# Reading the surface of a cytochrome c, one side chain at a time

A lone tyrosine stood out at this site, an aromatic ring with a polar tip among loops rich in leucine, alanine and proline. It belonged to our target, cytochrome c from a Saprospiraceae bacterium. Every structure and binding effect I describe was inferred by computation, and none was observed in an experiment.

Here is the target: MTRWLIVLLSAVFVLYSGCTTYSQGKRIYESKCANCHGIKGEGLAALYPALDKSIIITHHKSRIPCIIELGKSSRDSLGNLTSEMPPVKGLTVAEITNLINYLLTLNPNGQETVTIDSVKVWSEACN

And here is the starting design, a helical minibinder of 81 residues: GREEKRRFAEREIRRLKRILEESKNKEVRAKVSLHLKMLDYILELVDKGTDEQVERAYNAQVMIHRERLNRFIDRKYGAEQ

Predicted complex (target, then binder):
Amino acid sequence: MTRWLIVLLSAVFVLYSGCTTYSQGKRIYESKCANCHGIKGEGLAALYPALDKSIIITHHKSRIPCIIELGKSSRDSLGNLTSEMPPVKGLTVAEITNLINYLLTLNPNGQETVTIDSVKVWSEACN
Amino acid sequence: GREEKRRFAEREIRRLKRILEESKNKEVRAKVSLHLKMLDYILELVDKGTDEQVERAYNAQVMIHRERLNRFIDRKYGAEQ
């Protein structure tokens, strides 16, 4: 009887560990990104672009780690600076992976998740 | 409140306009011009946005964008000496 309780409690703990990983991406987004991009990725007028309809997030996932780590600048056809996103420092590859997979949930259904191995490769290419 | 954040944006606009008039560095001028546009958007939010939107934009400007701009200007000014 006692051995079965220990086994059951251990099994519940393992299941909660999986839920913790999903929650991490959401917590990172809410603490590091949502102030600018909105709690649902809606953006903020002309100041911060929306992420819930982002071509980069849906079609150029390999660019996301570098944008997070290094920031992003945009220029018009004349070379004038039109926008900047500051880098978000202090995230591990695992945290960036979980963040990206959370960003995908803000966009249209059917998005394939990214793996930590892919994010590691993409992050290493940011030089 | 909102009025305090409006006064902050107006002071920063005046400060950045002076830097824009005085600086000859092309990249400093580009970043200052962008930040002036960002501050104009904050003034629009003060007029038309919710308190939460104003707070979000103000905190990002104070905590992130202003400090990064000032460090960039210092690096470029030092590099030109």
């Amino acid at each position: 009887m006692t051995r079965w309780l220990i086994v059951l409690l251990s099994a519940v703990f393992v299941l909660y560990s999986g839920c913790t990983t999903y929650s991490q991406g959401k917590r990172i987004y809410e603490s590091k990104c949502a102030n600018c991009h909105g709690i649902k990725g809606e953006g903020l007028a002309a100041l911060y672009p929306a992420l819930d309809k982002s071509i980069i997030i849906t079609h150029h996932k390999s660019r996301i780690p570098c944008i997070i780590e290094l920031g992003k600048s945009s220029r018009d056809s004349l070379g004038n600076l039109t926008s900047e996103m500051p880098p978000v420092k202090g995230l591990t590859v695992a945290e960036i992976t979980n963040l990206i997979n959370y960003l995908l949930t803000l966009n249209p259904n059917g998005q394939e998740t990214v793996t930590i191995d892919s994010v590691k490769v993409w992050s290493e290419a940011c030089n | 409140g909102r009025e305090e954040k409006r006064r902050f944006a107006e002071r920063e606009i005046r400060r950045l306009k002076r830097i824009l008039e005085e600086s000859k560095n092309k990249e400093v001028r580009a970043k200052v011009s962008l930040h002036l546009k960002m501050l104009d958007y904050i003034l629009e939010l003060v007029d038309k946005g919710t308190d939460e939107q104003v707070e979000r934009a103000y905190n990002a400007q104070v905590m992130i964008h202003r400090e990064r701009l000032n460090r960039f200007i210092d690096r470029k000014y030092g590099a030109e000496q």

The binder faced the target with its second and third helices. Opposite them lay the target's short helical stretch from Ala34 to His37, a loop running on to Tyr48, and a strand with flanking loop residues from Leu81 to Pro87. A script chose the changes, always making them on the best design so far.

## Around the target's Leu44 and Tyr48

We began with L45Q, in the binder's second helix, and the model suggested that it left affinity lower than before. Leucine had rested against the target's Leu44, whereas the glutamine mutant could not be placed on the target with confidence. A polar amide was presumably a poor partner for that hydrocarbon side chain, and Leu45 stayed.

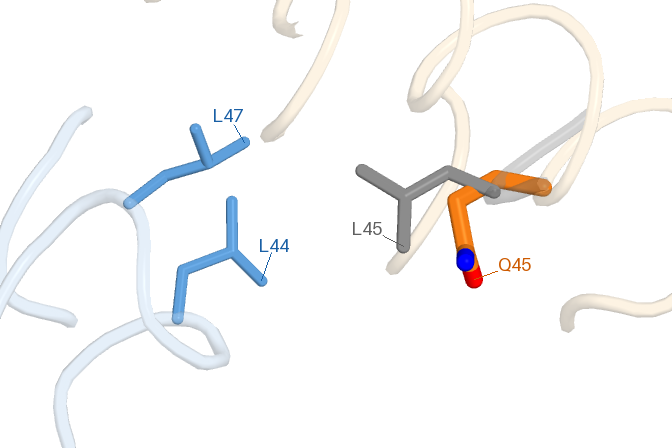
The L45Q change beside target Leu44 and Leu47, with the old side chain in gray, the new one in orange and the target's residues in blue. These views use one predicted model apiece and draw its polar contacts as dashes; the text follows the consensus of the predictions, so the two can differ.

A60S, in the third helix, was predicted to be beneficial for binding. Alanine had simply lain against the target's Tyr48. Serine preserved that contact and added a hydrogen bond to the tyrosine, while the binder's His65 gained one to the same residue. A small hydroxyl seemed to suit the tyrosine's polar tip without crowding its ring. This mutant became the best design so far.

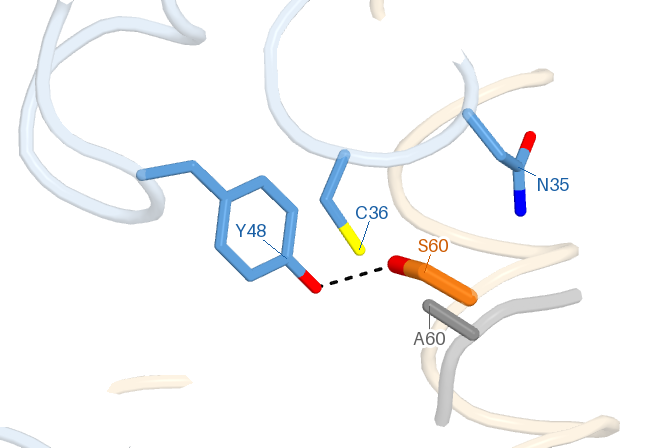
The A60S change with target Asn35, Cys36 and Tyr48.

## The backbone near the target's Cys36, and its neighbors

After R56K, also in the third helix, the binder was expected to bind much more loosely. Arginine had hydrogen-bonded to the backbone of the target's Cys36 and Gly43, formed a salt bridge with its Glu42 and leaned on its Leu44. With lysine, no reliable bound structure emerged. Charge alone was apparently insufficient: lysine is shorter and lacks the flat guanidinium group that donates hydrogen bonds in several directions. We kept arginine.

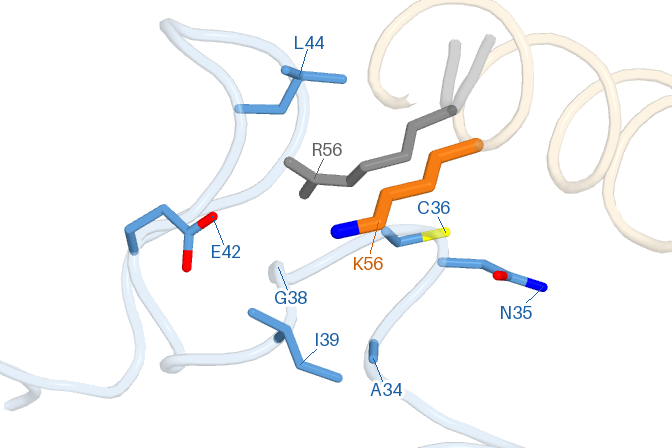
The R56K change near target Asn35, Cys36, Glu42 and Leu44.

The model suggested that R56Y left affinity far below that of the best design so far. Again, the binder's placement was uncertain. Tyrosine offers bulk and a hydroxyl, but a rigid, neutral ring probably could neither reproduce arginine's backbone bonds nor pair with the target's Glu42. The mutant was set aside.

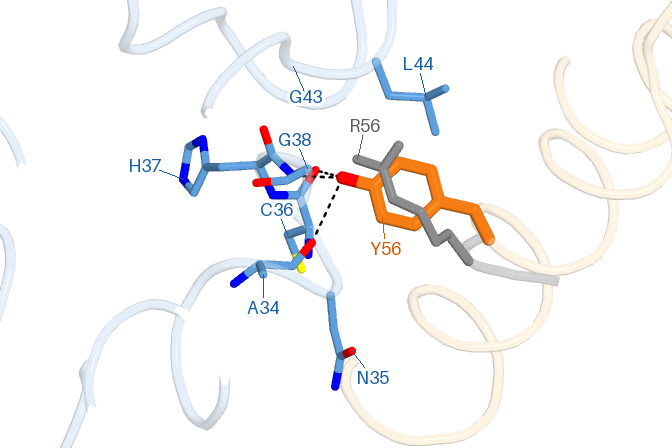
The R56Y change near target Cys36, Gly43 and Leu44.

H65Q, farther along the third helix, was computed to be about neutral for binding. Histidine had hydrogen-bonded to the target's Tyr48 and sat against both that ring and its Pro86. Glutamine only grazed those residues and the target's Glu84, and the binder's Arg68 lost touch with target Pro87. These losses had surprisingly little effect, suggesting that the histidine's hydrogen bond was dispensable. With no gain on offer, His65 remained.

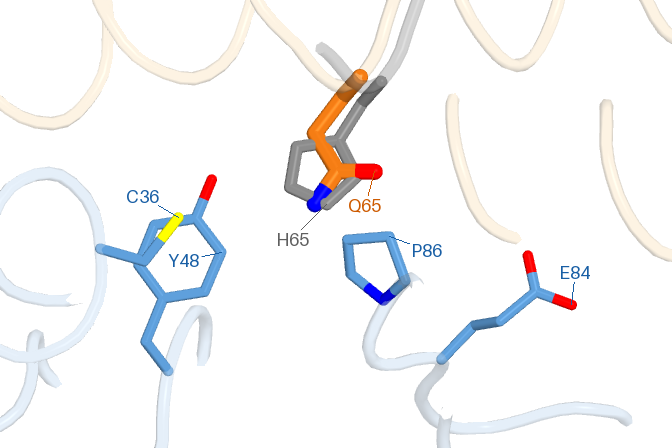
The H65Q change with target Tyr48, Glu84 and Pro86.

After the paired third-helix changes R56N and A57L, the binder was predicted to bind far more loosely. Ala57 had only brushed the target's Leu44 and Leu47, and the double mutant had no dependable position on the target. Asparagine is much shorter than arginine and uncharged, while leucine needs more room than alanine. Either could have mattered, and neither was carried forward.

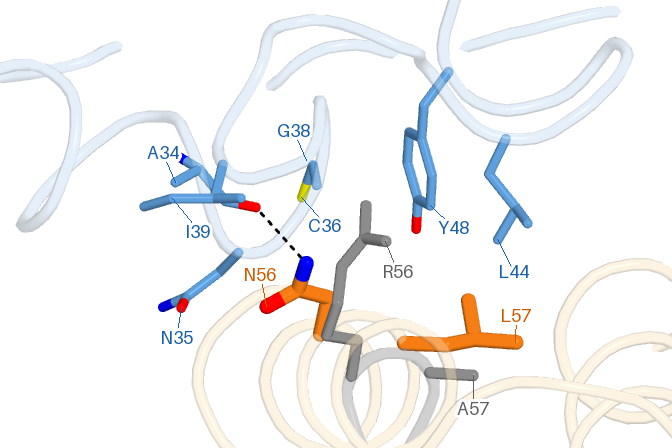
The R56N and A57L changes near target Asn35, Cys36, Leu44 and Tyr48.

The model suggested that R56D with A57V also left affinity far lower than before. No trustworthy complex emerged. Aspartate would bring a negative charge to the position that had paired with the target's Glu42, and valine would add a branched side chain next door. Repulsion was plausible, but the two effects could not be separated. Both changes were dropped.

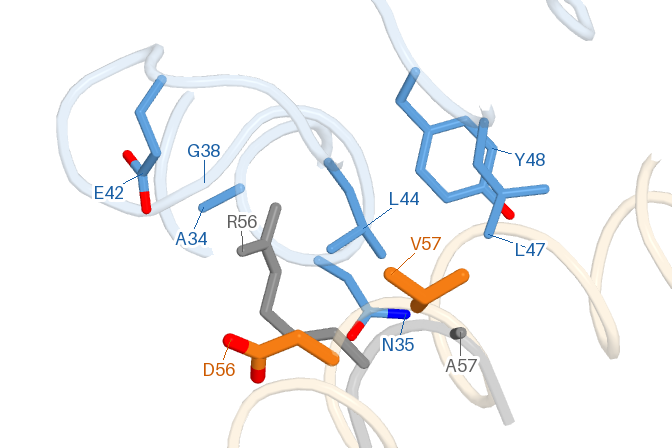
The R56D and A57V mutant laid onto the earlier design's pose, near target Glu42, Leu44 and Leu47.

## The target's strand and the Leu44 loop

L34A, in the second helix, was expected to be very detrimental to binding. The binder's leucine had stretched across the target's Leu81, Thr82, Ser83 and Glu84. Alanine reached only Leu81 and Thr82, and the binder's Arg68 also lost contact with target Pro87. A methyl group appeared too small to cover this stretch, so leucine stayed.

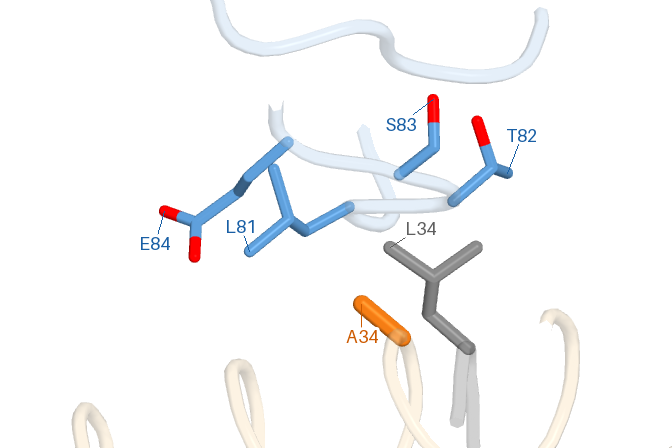
The L34A change against target Leu81, Thr82, Ser83 and Glu84.

After L45M in the second helix and R68K in the third, the binder was predicted to bind more loosely. Methionine still met the target's Leu44, but lysine touched only target Pro86, where arginine had also covered Pro87. The binder's Glu52 no longer sat close to the like-charged target Glu42, yet any relief was evidently not enough. Thinner proline coverage or a poorer methionine fit could have been responsible. We kept neither change.

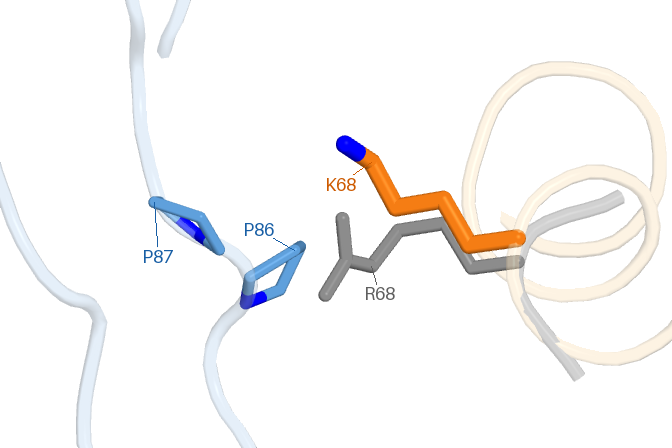
The R68K change beside target Pro86 and Pro87.

The model suggested that L45K left affinity lower than before. Unlike leucine, lysine held no lasting contact with the target. The binder's Tyr41 meanwhile traded target Ala46 for target Leu44 and Ala45. Like the glutamine mutant, this one pointed to a need for a nonpolar partner opposite Leu44, and it was discarded.

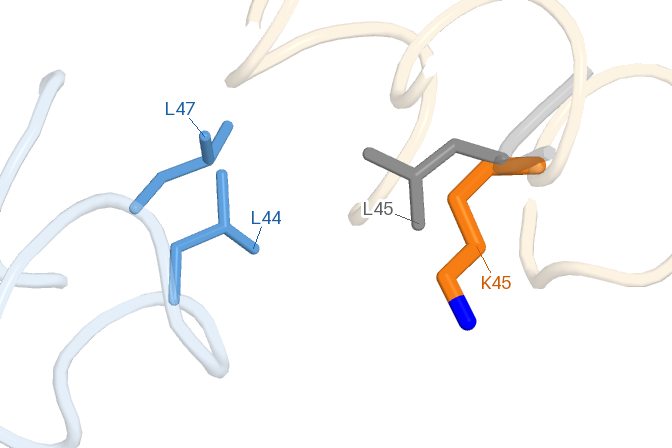
The L45K change beside target Leu44 and Leu47.

Y41E, one helical turn earlier, was computed to be beneficial for binding. Tyrosine had lain against the target's Ala46 and Leu47, and glutamate did the same, with no new salt bridge or hydrogen bond. The contacts therefore did not explain the gain, though they indicated that an aromatic ring was unnecessary here. This mutant, carrying Glu41 and Ser60, became the best design so far.

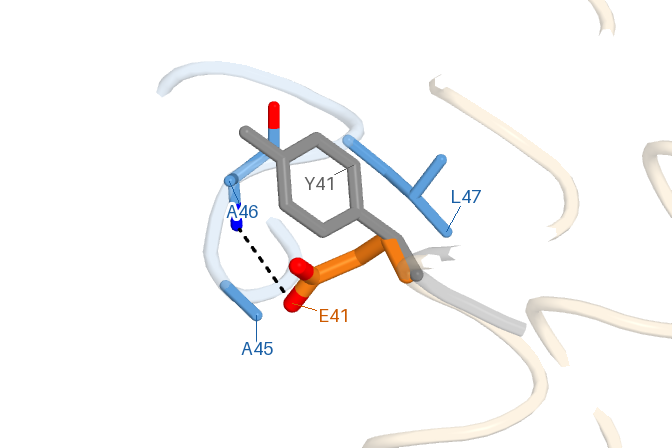
The Y41E change with target Ala45, Ala46 and Leu47.

## Along the target's Leu81 to Glu84

After L34H, the binder was expected to bind more loosely. Histidine retained leucine's contacts with the target's Leu81, Thr82 and Ser83, and even added a hydrogen bond to the Leu81 backbone. But it missed target Glu84, and the binder's Arg56 lost a contact with target Gly38. The new bond apparently did not make up for leucine's nonpolar fit, so the change was not kept.

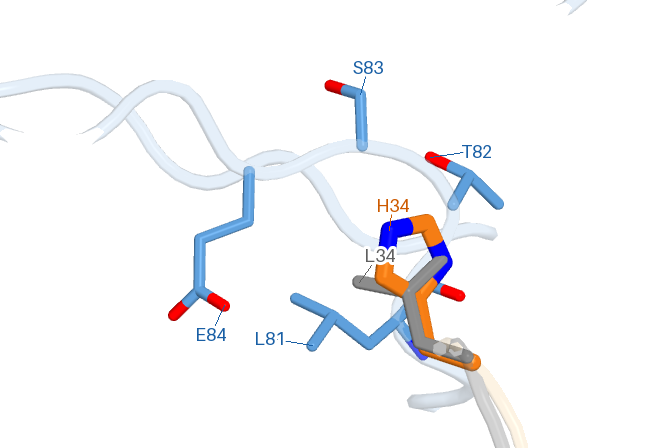
The L34H change against target Leu81, Thr82, Ser83 and Glu84.

The model suggested that L34R left affinity far lower than before. One might have imagined arginine pairing with the target's Glu84, but the mutant found no convincing placement at all. A long, charged side chain was probably hard to accommodate where leucine had lain against the strand. It went no further.

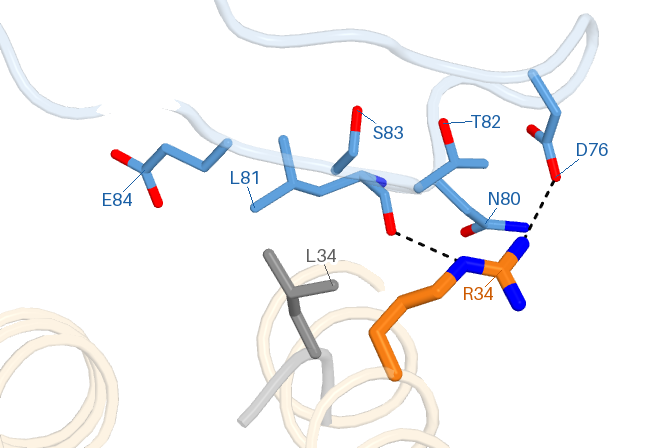
The L34R change near target Asp76 and the stretch from Asn80 to Glu84.

L34Q was predicted to be strongly detrimental to binding. Glutamine is close to leucine in size, yet it touched only the target's Leu81 and Ser83, giving up Thr82 and Glu84. Taken together, the mutants at this position suggested that both shape and nonpolar character mattered. Leu34 remained.

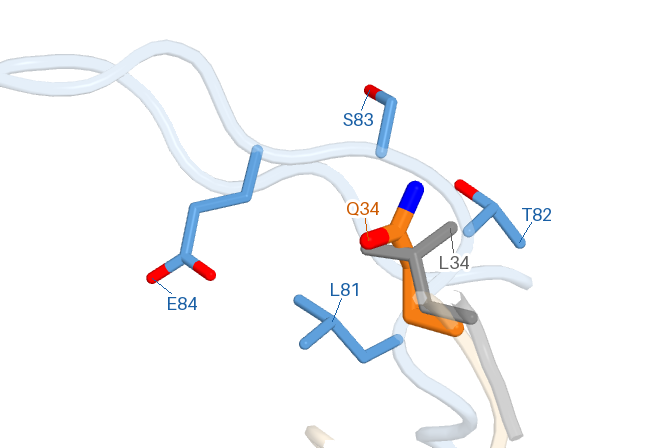
The L34Q change against target Leu81, Thr82, Ser83 and Glu84.

## The third helix against the target's Leu47 and Tyr48

After A57L on its own, the binder was expected to bind much more loosely. Where alanine had skimmed the target's Leu44 and Leu47, leucine pressed against both and reached its Tyr48, while the binder's Glu41 lost contact with target Ala46. More contact at one position need not mean a better fit: the added bulk may have wedged the binder away from the loop. We kept alanine.

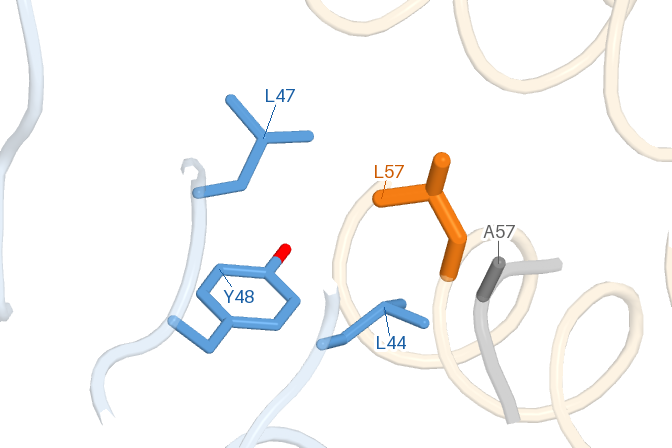
The A57L change among target Leu44, Leu47 and Tyr48.

The model suggested that A57V alone left affinity lower than before, though by less than leucine had. Valine also made fuller contact than alanine with the target's Leu44 and Leu47, and again the binder's Glu41 parted from target Ala46. A smaller penalty for a smaller side chain was consistent with crowding. The mutant was passed over.

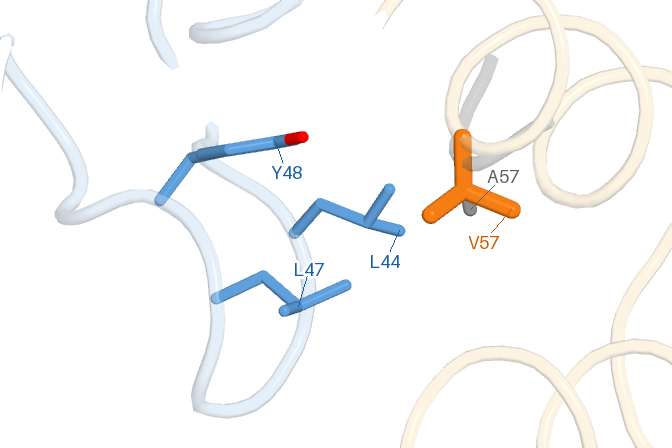
The A57V change among target Leu44, Leu47 and Tyr48.

A57G together with Q61Y, a turn apart on the third helix, was computed to be highly beneficial for binding. Glycine, like alanine, hardly met the target's Leu44 and Leu47, and tyrosine, like glutamine, only grazed its Tyr48. The contacts thus offered little explanation. Glycine may have let the helix settle closer, or the new ring may have helped indirectly, but neither change was tested alone. Both entered the best design so far.

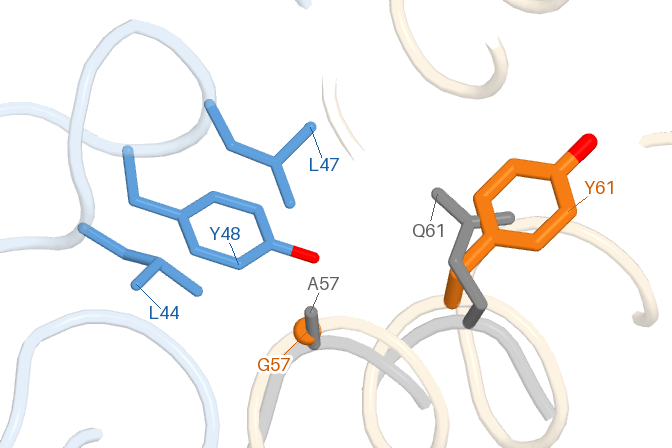
The A57G and Q61Y changes with target Leu44, Leu47 and Tyr48.

After Y61A and H65L in that same helix, the binder was predicted to bind far more loosely. Position 61 still only brushed the target's Tyr48. Leucine at 65 gave up histidine's hydrogen bond and its contacts with target Tyr48 and Pro86, although the binder's Ile64 now met Tyr48. Since glutamine had been tolerated at 65, the lost bond alone seemed an unlikely cause. Lost polarity there or the missing ring at 61 could have contributed, and neither change was adopted.

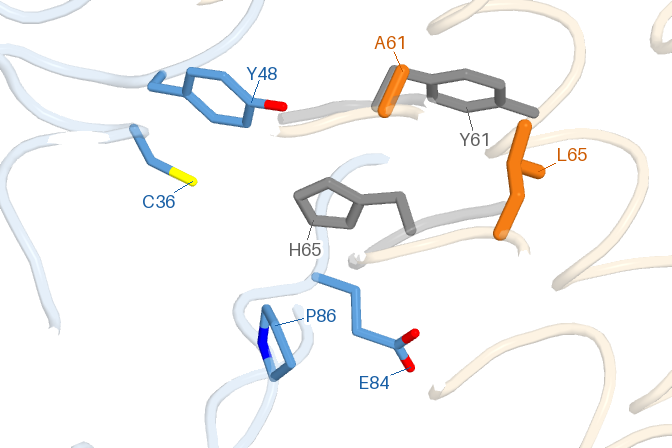
The Y61A and H65L changes with target Cys36, Tyr48, Glu84 and Pro86.

## What this surface asked of a binder

The best design overall carried Y41E, A57G, A60S and Q61Y. It was predicted to bind far better than the starting design, with a confidently modelled interface.

Its sequence was: GREEKRRFAEREIRRLKRILEESKNKEVRAKVSLHLKMLDEILELVDKGTDEQVERGYNSYVMIHRERLNRFIDRKYGAEQ

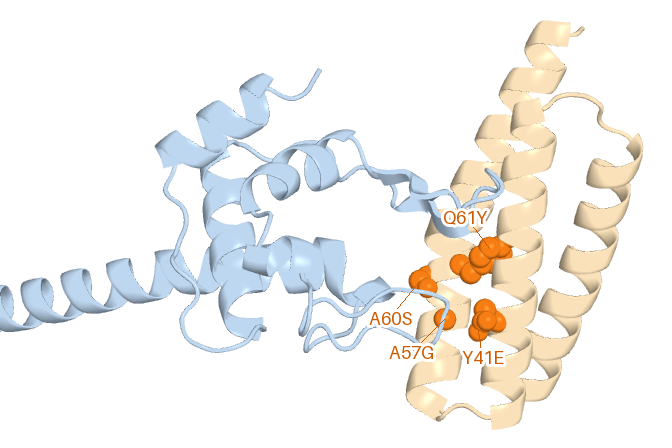
The whole final complex, with the target in pale blue, the binder in pale orange and the side chains that differ from the start as orange spheres.

The predictions favored an interface anchored by the binder's Arg56 and Leu34. Arginine bonded to the backbone of the target's Cys36 and Gly43 and paired with its Glu42, while leucine covered the target's Leu81 to Glu84. They also favored leucine at binder position 45 against target Leu44, and a small hydroxyl at 60 for target Tyr48. The binder's Lys31, Met38 and Gln53 contacted target Glu84, Leu47 and Leu44 respectively, but were never varied.

Elsewhere on the binder, the predictions preferred glutamate to tyrosine at 41, and glycine at 57 in combination with tyrosine at 61. Histidine or glutamine served at 65, and Arg68 stayed against target Pro86, though its own contribution was never isolated. What they argued against was replacing Arg56, even with lysine, shrinking Leu34, putting polar or charged side chains at 34 or 45, and adding bulk at 57, where the target's loop seemed to need room.